The target is a DNA-binding protein from Nitrobacteraceae, or possibly one domain of it. The site spans helices and loops, mixing hydrophobic and charged side chains with exposed backbone.

Target sequence: MDAATTPLNALPETLAGRLTLGAIARLDPETLLHEHEAAEVLLHSKRTLERWRSLGKGPKAKKIGARRVAYTVGAVLEFAGVAA

Starting nanobody: EVQLQASGGGLVQAGGSLRLSCAASGRTDIISAMAWFRQAPGKEREFVTAISLISGKTSYTDSVKGRFTISRDNAKNTVYLEMNSLKPEDTAVYYCATLLGGGWRYVTRESEYDYWGQGTQVTVSS

Predicted complex (target, then binder):
């Protein structure tokens, strides 16, 4: 069963409870997370991730529109030091 | 900007113990990890230990494993280094440093750390 095929489609029941590193480690590494989802996993605010990105830091972001970014599960796991 | 205040150093005989602390202030919301480095006279500064503020993961250089313990105060923004079974080779200035959104893979690399404390001297006599 592929419970999280499109994280940007906002399926809270599939990810009900807390988004954690352990939970996302089970997802396809190419699965996209909204910035607020990546922030929750990393135990920081969305504002912090935005600040990291402005400094050239944080997980590698993927541009998905003119002013929108997302993060792959793989990028978040690598940033945190968790093997996929 | 982040300011770091390291304290707790001193003179101790071999086999003794010390506890260092490092308090961070300023823009602490962007810190992802905190670390201790040390520099002995005439040597390059070297990684000692770090703790992730994301996962609680720790890393230690081999020469201190089992003797040193890094921990974080639950009030956050302060880390401690408990140093036990100290040896003369541990004599150095100990610096705390902060990693601002750097990946854990690079936690031992001095060049990845953005803000540094002024250091605290640890001297271990034989």

Numbering runs sequentially along each chain, without an antibody scheme. All structures here are predicted, and the outcomes are computed from them rather than measured. Each variant is made from, and compared with, the best so far, called the working design.

## Gly102Asn

Q: Gly102, in the binder's CDR3, only grazes target Phe79. What's the verdict on Gly102Asn?

A: Neutral. Predicted binding is about unchanged, so glycine stays. The asparagine lies against target Lys57 and hydrogen-bonds to it, and binder Leu100 gains a backbone hydrogen bond there too. Extra contacts need not bring a benefit.

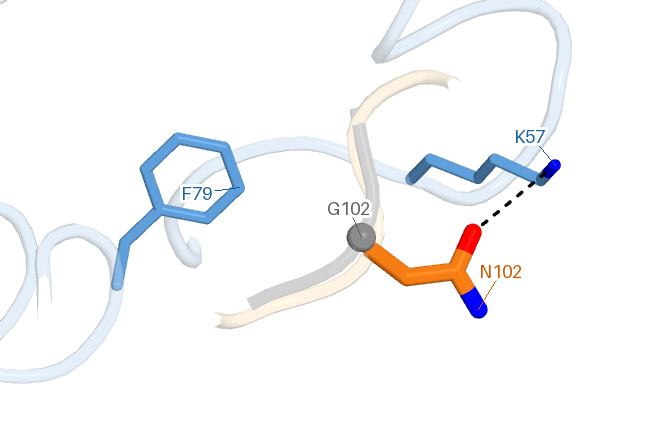
Gly102Asn, with the old residue in gray, the new in orange, and target Lys57 and Phe79 in blue. Each close-up shows one of several predicted models, with close polar atoms joined by dashes; the description keeps to bonds found in a majority of the models.

## Gly101Leu

Q: Gly101 in CDR3 shares a backbone-to-backbone hydrogen bond with target Gly58. How's binding affected by Gly101Leu?

A: Very negatively, in the prediction. No reliable binding arrangement emerges. The backbones probably approach too closely to admit a leucine side chain.

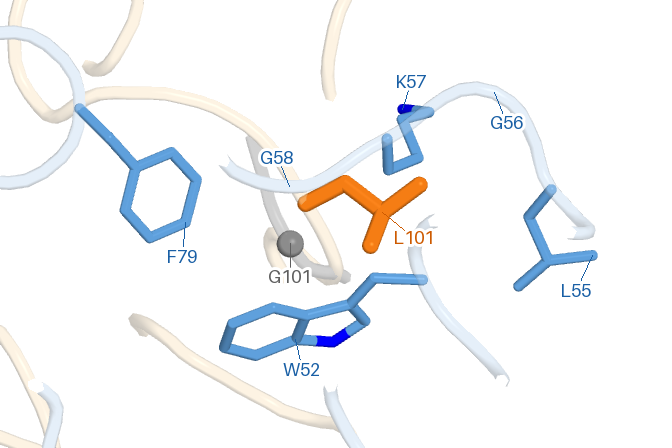
Gly101Leu laid onto the earlier pose, near target Trp52, Lys57 and Gly58.

## Ile54Tyr/Gly103Ala/Glu112Arg

Q: Ile54 in CDR2 rests against target Leu42 and Phe79, while CDR3's Gly103 and Glu112 brush target Phe79 and Lys57, respectively. Which direction does affinity move with Ile54Tyr/Gly103Ala/Glu112Arg?

A: Downward, as computed, and the binder's placement becomes uncertain. Tyrosine might crowd the hydrophobic patch, or arginine might repel target Lys57, but no single mutation can be blamed.

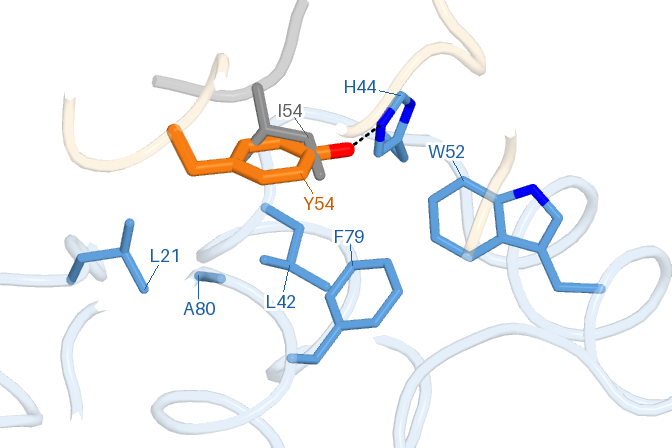
Ile54Tyr with target Leu42, His44 and Phe79.

## Gly101Phe

Q: Binder Gly101 bonds to the backbone of target Gly58. What consequence does Gly101Phe have for binding?

A: Predicted binding becomes far weaker. The complex cannot be modelled with confidence, which suggests that a flat ring fits here no better than branched leucine.

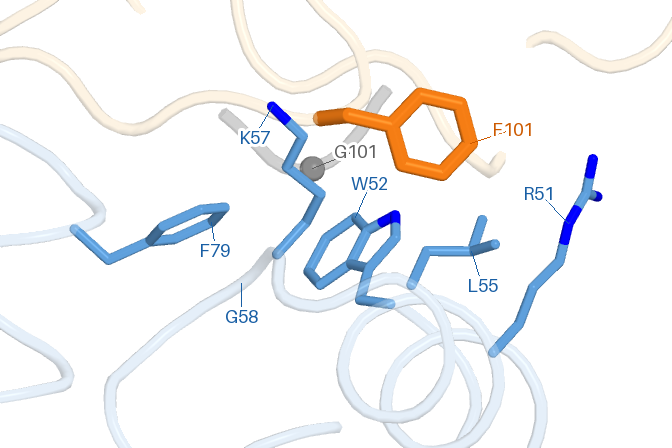
Gly101Phe with target Trp52, Gly58 and Phe79.

## Ile54His

Q: Binder Ile54 sits on target Leu42 and Phe79. Is Ile54His a gain or a loss, in your view?

A: Seemingly a loss, by the prediction, with no dependable pose to inspect. Polar histidine is probably a poor replacement for an aliphatic side chain on this oily patch.

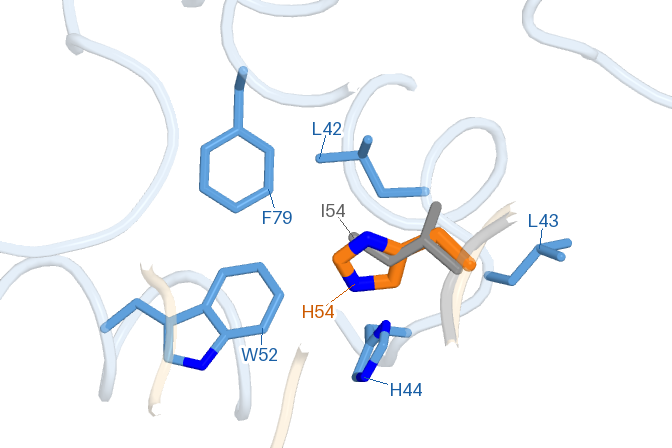
Ile54His laid onto the earlier pose, near target Leu42, His44 and Phe79.

## Gly103Pro

Q: Gly103 in CDR3 makes only glancing contact with target Phe79. What's the verdict on Gly103Pro?

A: Favourable: predicted binding improves, and this becomes the working design. Proline settles against the Phe79 ring. It offers a nonpolar surface that glycine lacks, and may also stiffen the loop in a suitable shape.

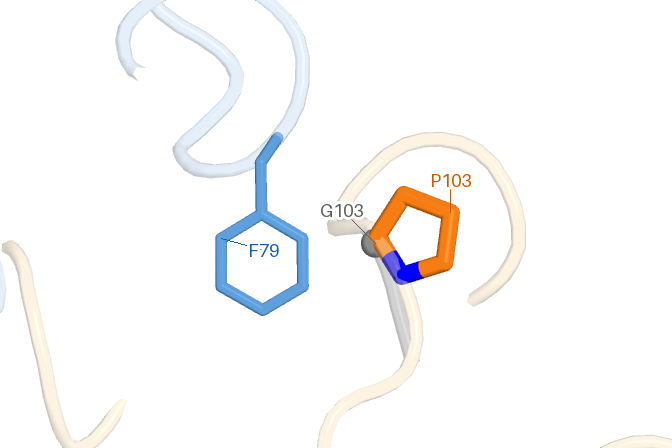
Gly103Pro beside target Phe79.

## Pro103Ile/Trp104Ser/Asp114Tyr

Q: In CDR3, Pro103 leans on target Phe79, Trp104 bonds backbone to backbone with Phe79 and covers target Gly81, and Asp114 forms a salt bridge with target Lys57. How's binding affected by Pro103Ile/Trp104Ser/Asp114Tyr?

A: Negatively, by a wide predicted margin. The binder has no trustworthy placement. A rigid ring, a broad aromatic surface and a charge disappear together, so their contributions cannot be separated.

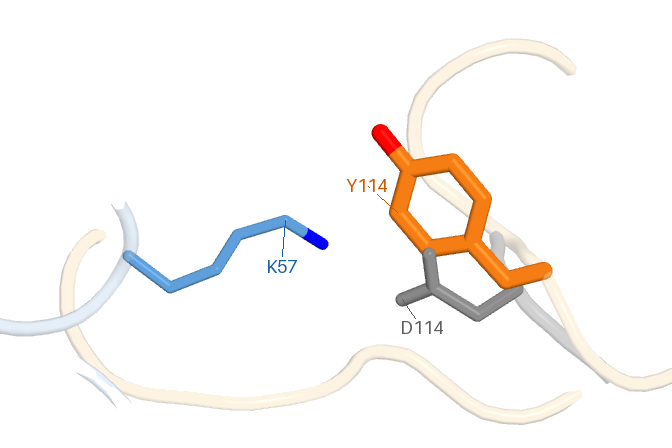
Asp114Tyr laid onto the earlier pose, beside target Lys57.

## Ser55Tyr

Q: Ser55 in CDR2 just reaches target Leu21 and Ala80. Which direction does affinity move with Ser55Tyr?

A: Downward, in the model. Tyrosine presses against Leu21, but binder Asp29 and Ile31 lose their backbone hydrogen bonds to target Thr48 and His44. Accommodating the stiff ring may shift the binder at CDR1's expense.

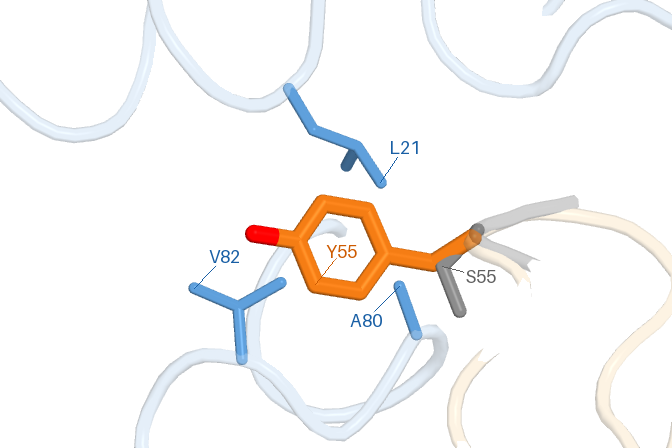
Ser55Tyr with target Leu21, Ala80 and Val82.

## Ser32Thr/Lys57Arg/Glu112Ala

Q: Ser32 in CDR1 lies against target Trp52, the binder's own Lys57 in CDR2 hydrogen-bonds to the backbone of target Gly81, and binder Glu112 skims target Lys57. What consequence does Ser32Thr/Lys57Arg/Glu112Ala have?

A: Computed binding becomes weaker. Threonine touches both Trp52 and target Phe79, arginine keeps the Gly81 bond, and alanine makes no lasting contact. Binder Leu100 gains a backbone hydrogen bond to target Lys57. These contacts do not explain the decline.

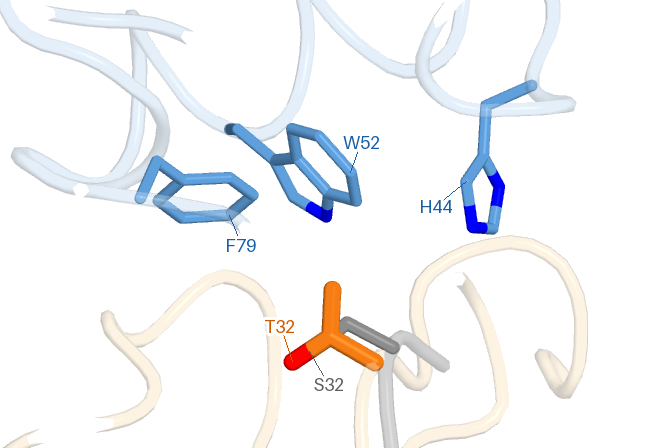
Ser32Thr with target His44, Trp52 and Phe79.

## Ser55Met

Q: Binder Ser55 lightly touches target Leu21 and Ala80. Would you call Ser55Met a gain or a loss?

A: Seemingly neither; the prediction is a wash, and serine stays. Methionine nestles against target Leu21, Ala80 and Val82. Its flexible chain may fit more easily than tyrosine, yet the added packing brings no clear advantage.

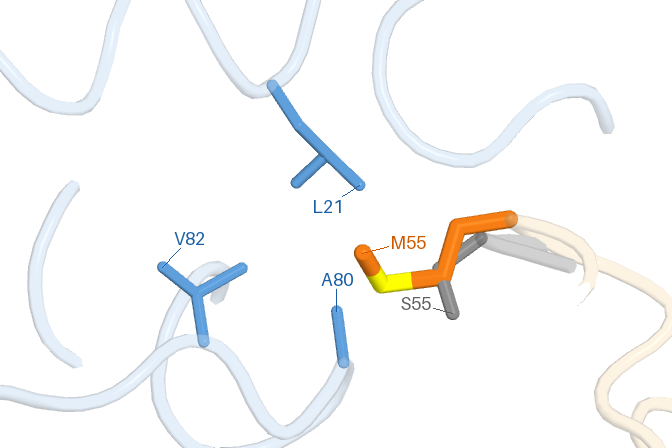
Ser55Met with target Leu21, Ala80 and Val82.

## Trp104His

Q: Trp104 in CDR3 lies over target Gly81 and pairs its backbone with that of target Phe79. What's the verdict on Trp104His?

A: Unfavourable, with far weaker predicted binding. Histidine keeps the backbone bond and touches target Ala80 and Gly81. Binder Asp29, Ile30 and Leu100 even gain contacts with target Arg51, Trp52 and Lys57, respectively. None of this explains the drop; tryptophan's larger, more hydrophobic ring may bury more surface or support the loop.

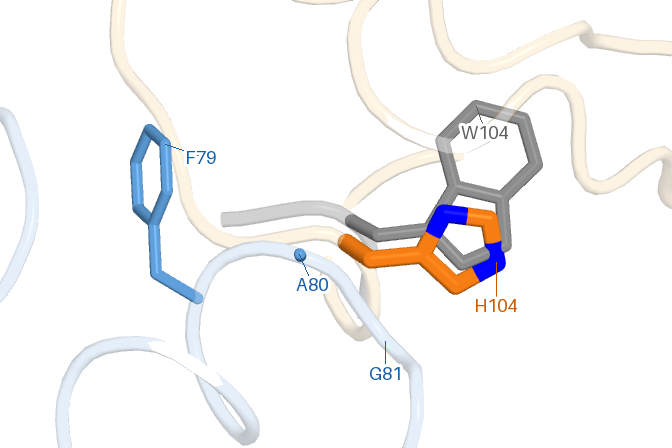
Trp104His with target Phe79, Ala80 and Gly81.

## Asp29Glu/Leu100Val/Glu110Pro

Q: Asp29 in CDR1 has a backbone hydrogen bond to target Thr48. In CDR3, Leu100 grazes target Trp52 and Lys57, and Glu110 has no consistent target partner. How's binding affected by Asp29Glu/Leu100Val/Glu110Pro?

A: Positively, as predicted, and all three mutations enter the working design. Glu29 makes its backbone hydrogen bond to target His44 instead, Val100 makes one to target Lys57, and Pro110 remains without a partner. Binder Ile30 stops resting on target Arg51. The loops may sit better, but no mutation can take sole credit.

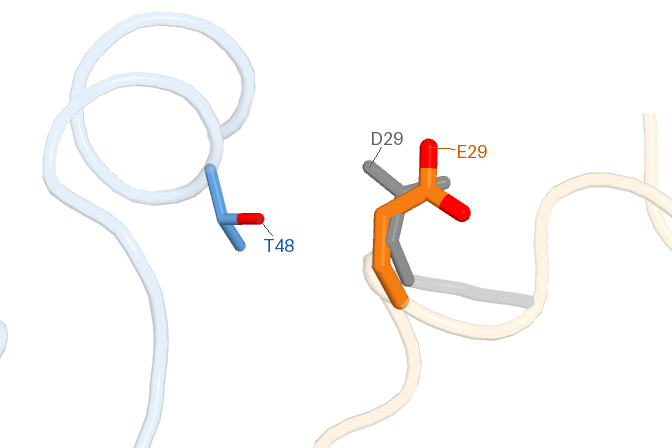
Asp29Glu beside target Thr48.

## Ile31Lys

Q: Ile31 in CDR1 makes a backbone hydrogen bond to target His44. Which direction does affinity move with Ile31Lys?

A: Downward, by computation. The bond survives, so the contacts give no clear cause. Perhaps isoleucine helps shape the loop, or extra positive charge is unwelcome in a loop facing target Arg51.

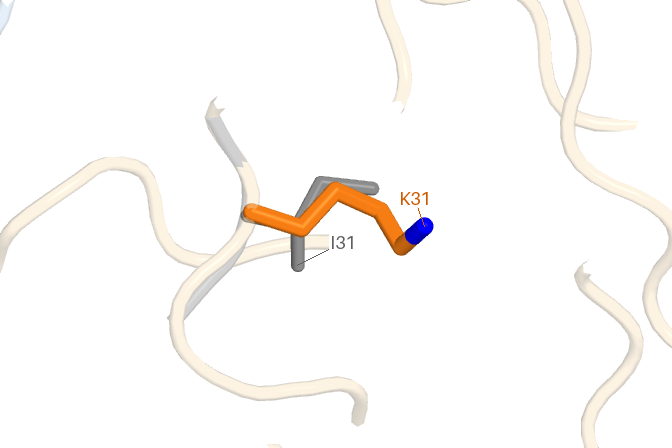
Ile31Lys, with no target residue near enough to be drawn.

## Ile30Asp

Q: Ile30 in CDR1 now has just a backbone hydrogen bond to target Trp52. What consequence does Ile30Asp have?

A: Predicted binding becomes stronger, and the mutation joins the working design. Aspartate keeps that bond, touches and hydrogen-bonds to target Thr48, and forms a salt bridge with target Arg51. Binder Glu29 now pairs with Arg51 too. A short acidic side chain appears to complement this polar, positive helix face.

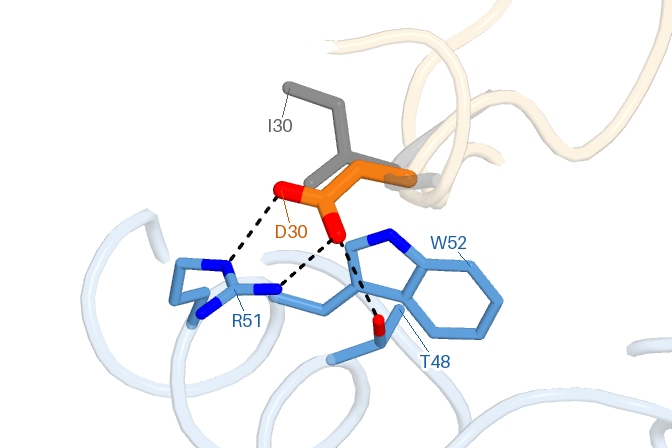
Ile30Asp with target Thr48, Arg51 and Trp52.

## Gly101Trp

Q: Binder Gly101 still meets target Gly58 through a backbone hydrogen bond. Would you kindly judge whether Gly101Trp is a gain or a loss?

A: Seemingly a large loss in predicted binding. As with leucine and phenylalanine, no convincing pose appears. The position probably needs glycine's small size or its backbone freedom.

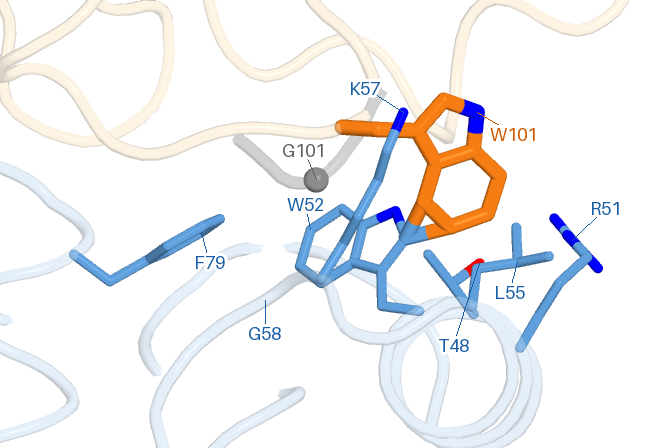
Gly101Trp with target Trp52, Lys57 and Gly58.

## Asp30Ala

Q: Binder Asp30 engages target Thr48 and Arg51 and has a backbone hydrogen bond to target Trp52. What's the verdict on Asp30Ala?

A: Unfavourable, with weaker binding expected. Alanine keeps the Trp52 bond and touches Arg51, but the Thr48 contacts vanish, as do the salt bridges from binder positions 29 and 30. This suggests that aspartate helps through its carboxylate, beyond simply being smaller than isoleucine.

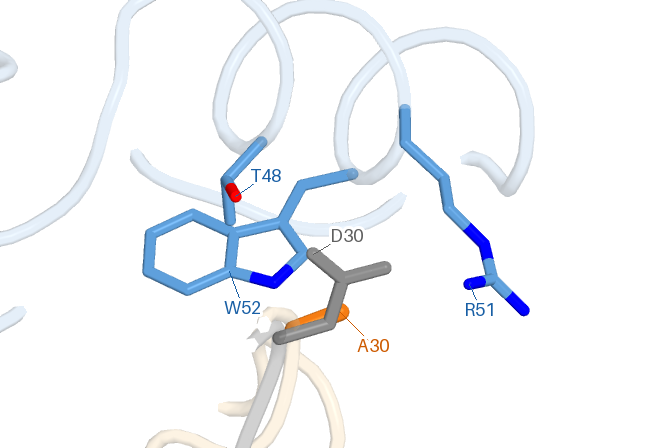
Asp30Ala with target Thr48, Arg51 and Trp52.

## What the target wants

The best design carries Asp29Glu/Ile30Asp/Leu100Val/Gly103Pro/Glu110Pro. It is predicted to bind far better than the starting nanobody, with a confidently modelled interface.

Final sequence: EVQLQASGGGLVQAGGSLRLSCAASGRTEDISAMAWFRQAPGKEREFVTAISLISGKTSYTDSVKGRFTISRDNAKNTVYLEMNSLKPEDTAVYYCATLVGGPWRYVTRPSEYDYWGQGTQVTVSS

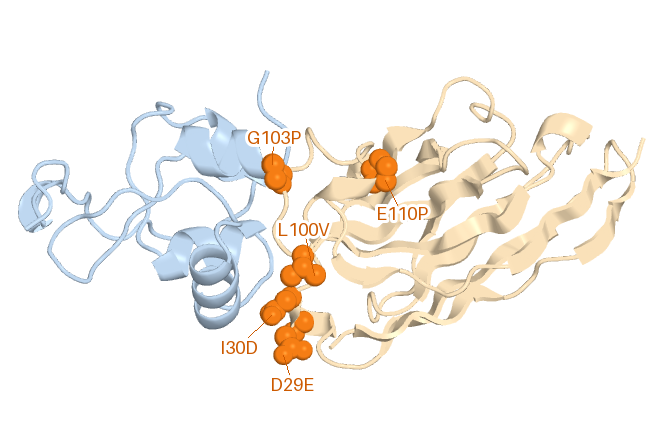
The final complex, with the target pale blue, the binder pale orange and the changed side chains as orange spheres.

The predictions favour acidic side chains opposite the target's Arg51, above all binder Asp30, which also reaches target Thr48. Binder Glu29 joins in, although its own benefit, like those of Val100 and Pro110, is never isolated. Binder Arg105 and Asp114 supply further charge pairs with target Glu78 and Lys57.

Around target Leu42, Phe79 and Gly81, the predictions favour nonpolar residues of the appropriate shape: aliphatic Ile54, compact Pro103 and broad, aromatic Trp104 on the binder. They strongly favour keeping binder Gly101 against the backbone of target Gly58.

On the binder, they argue against bulk at 101, histidine at 54 or 104, lysine at 31, tyrosine at 55 and removal of the acid at 30. Matching charge and shape appears to matter more here than simply adding contacts.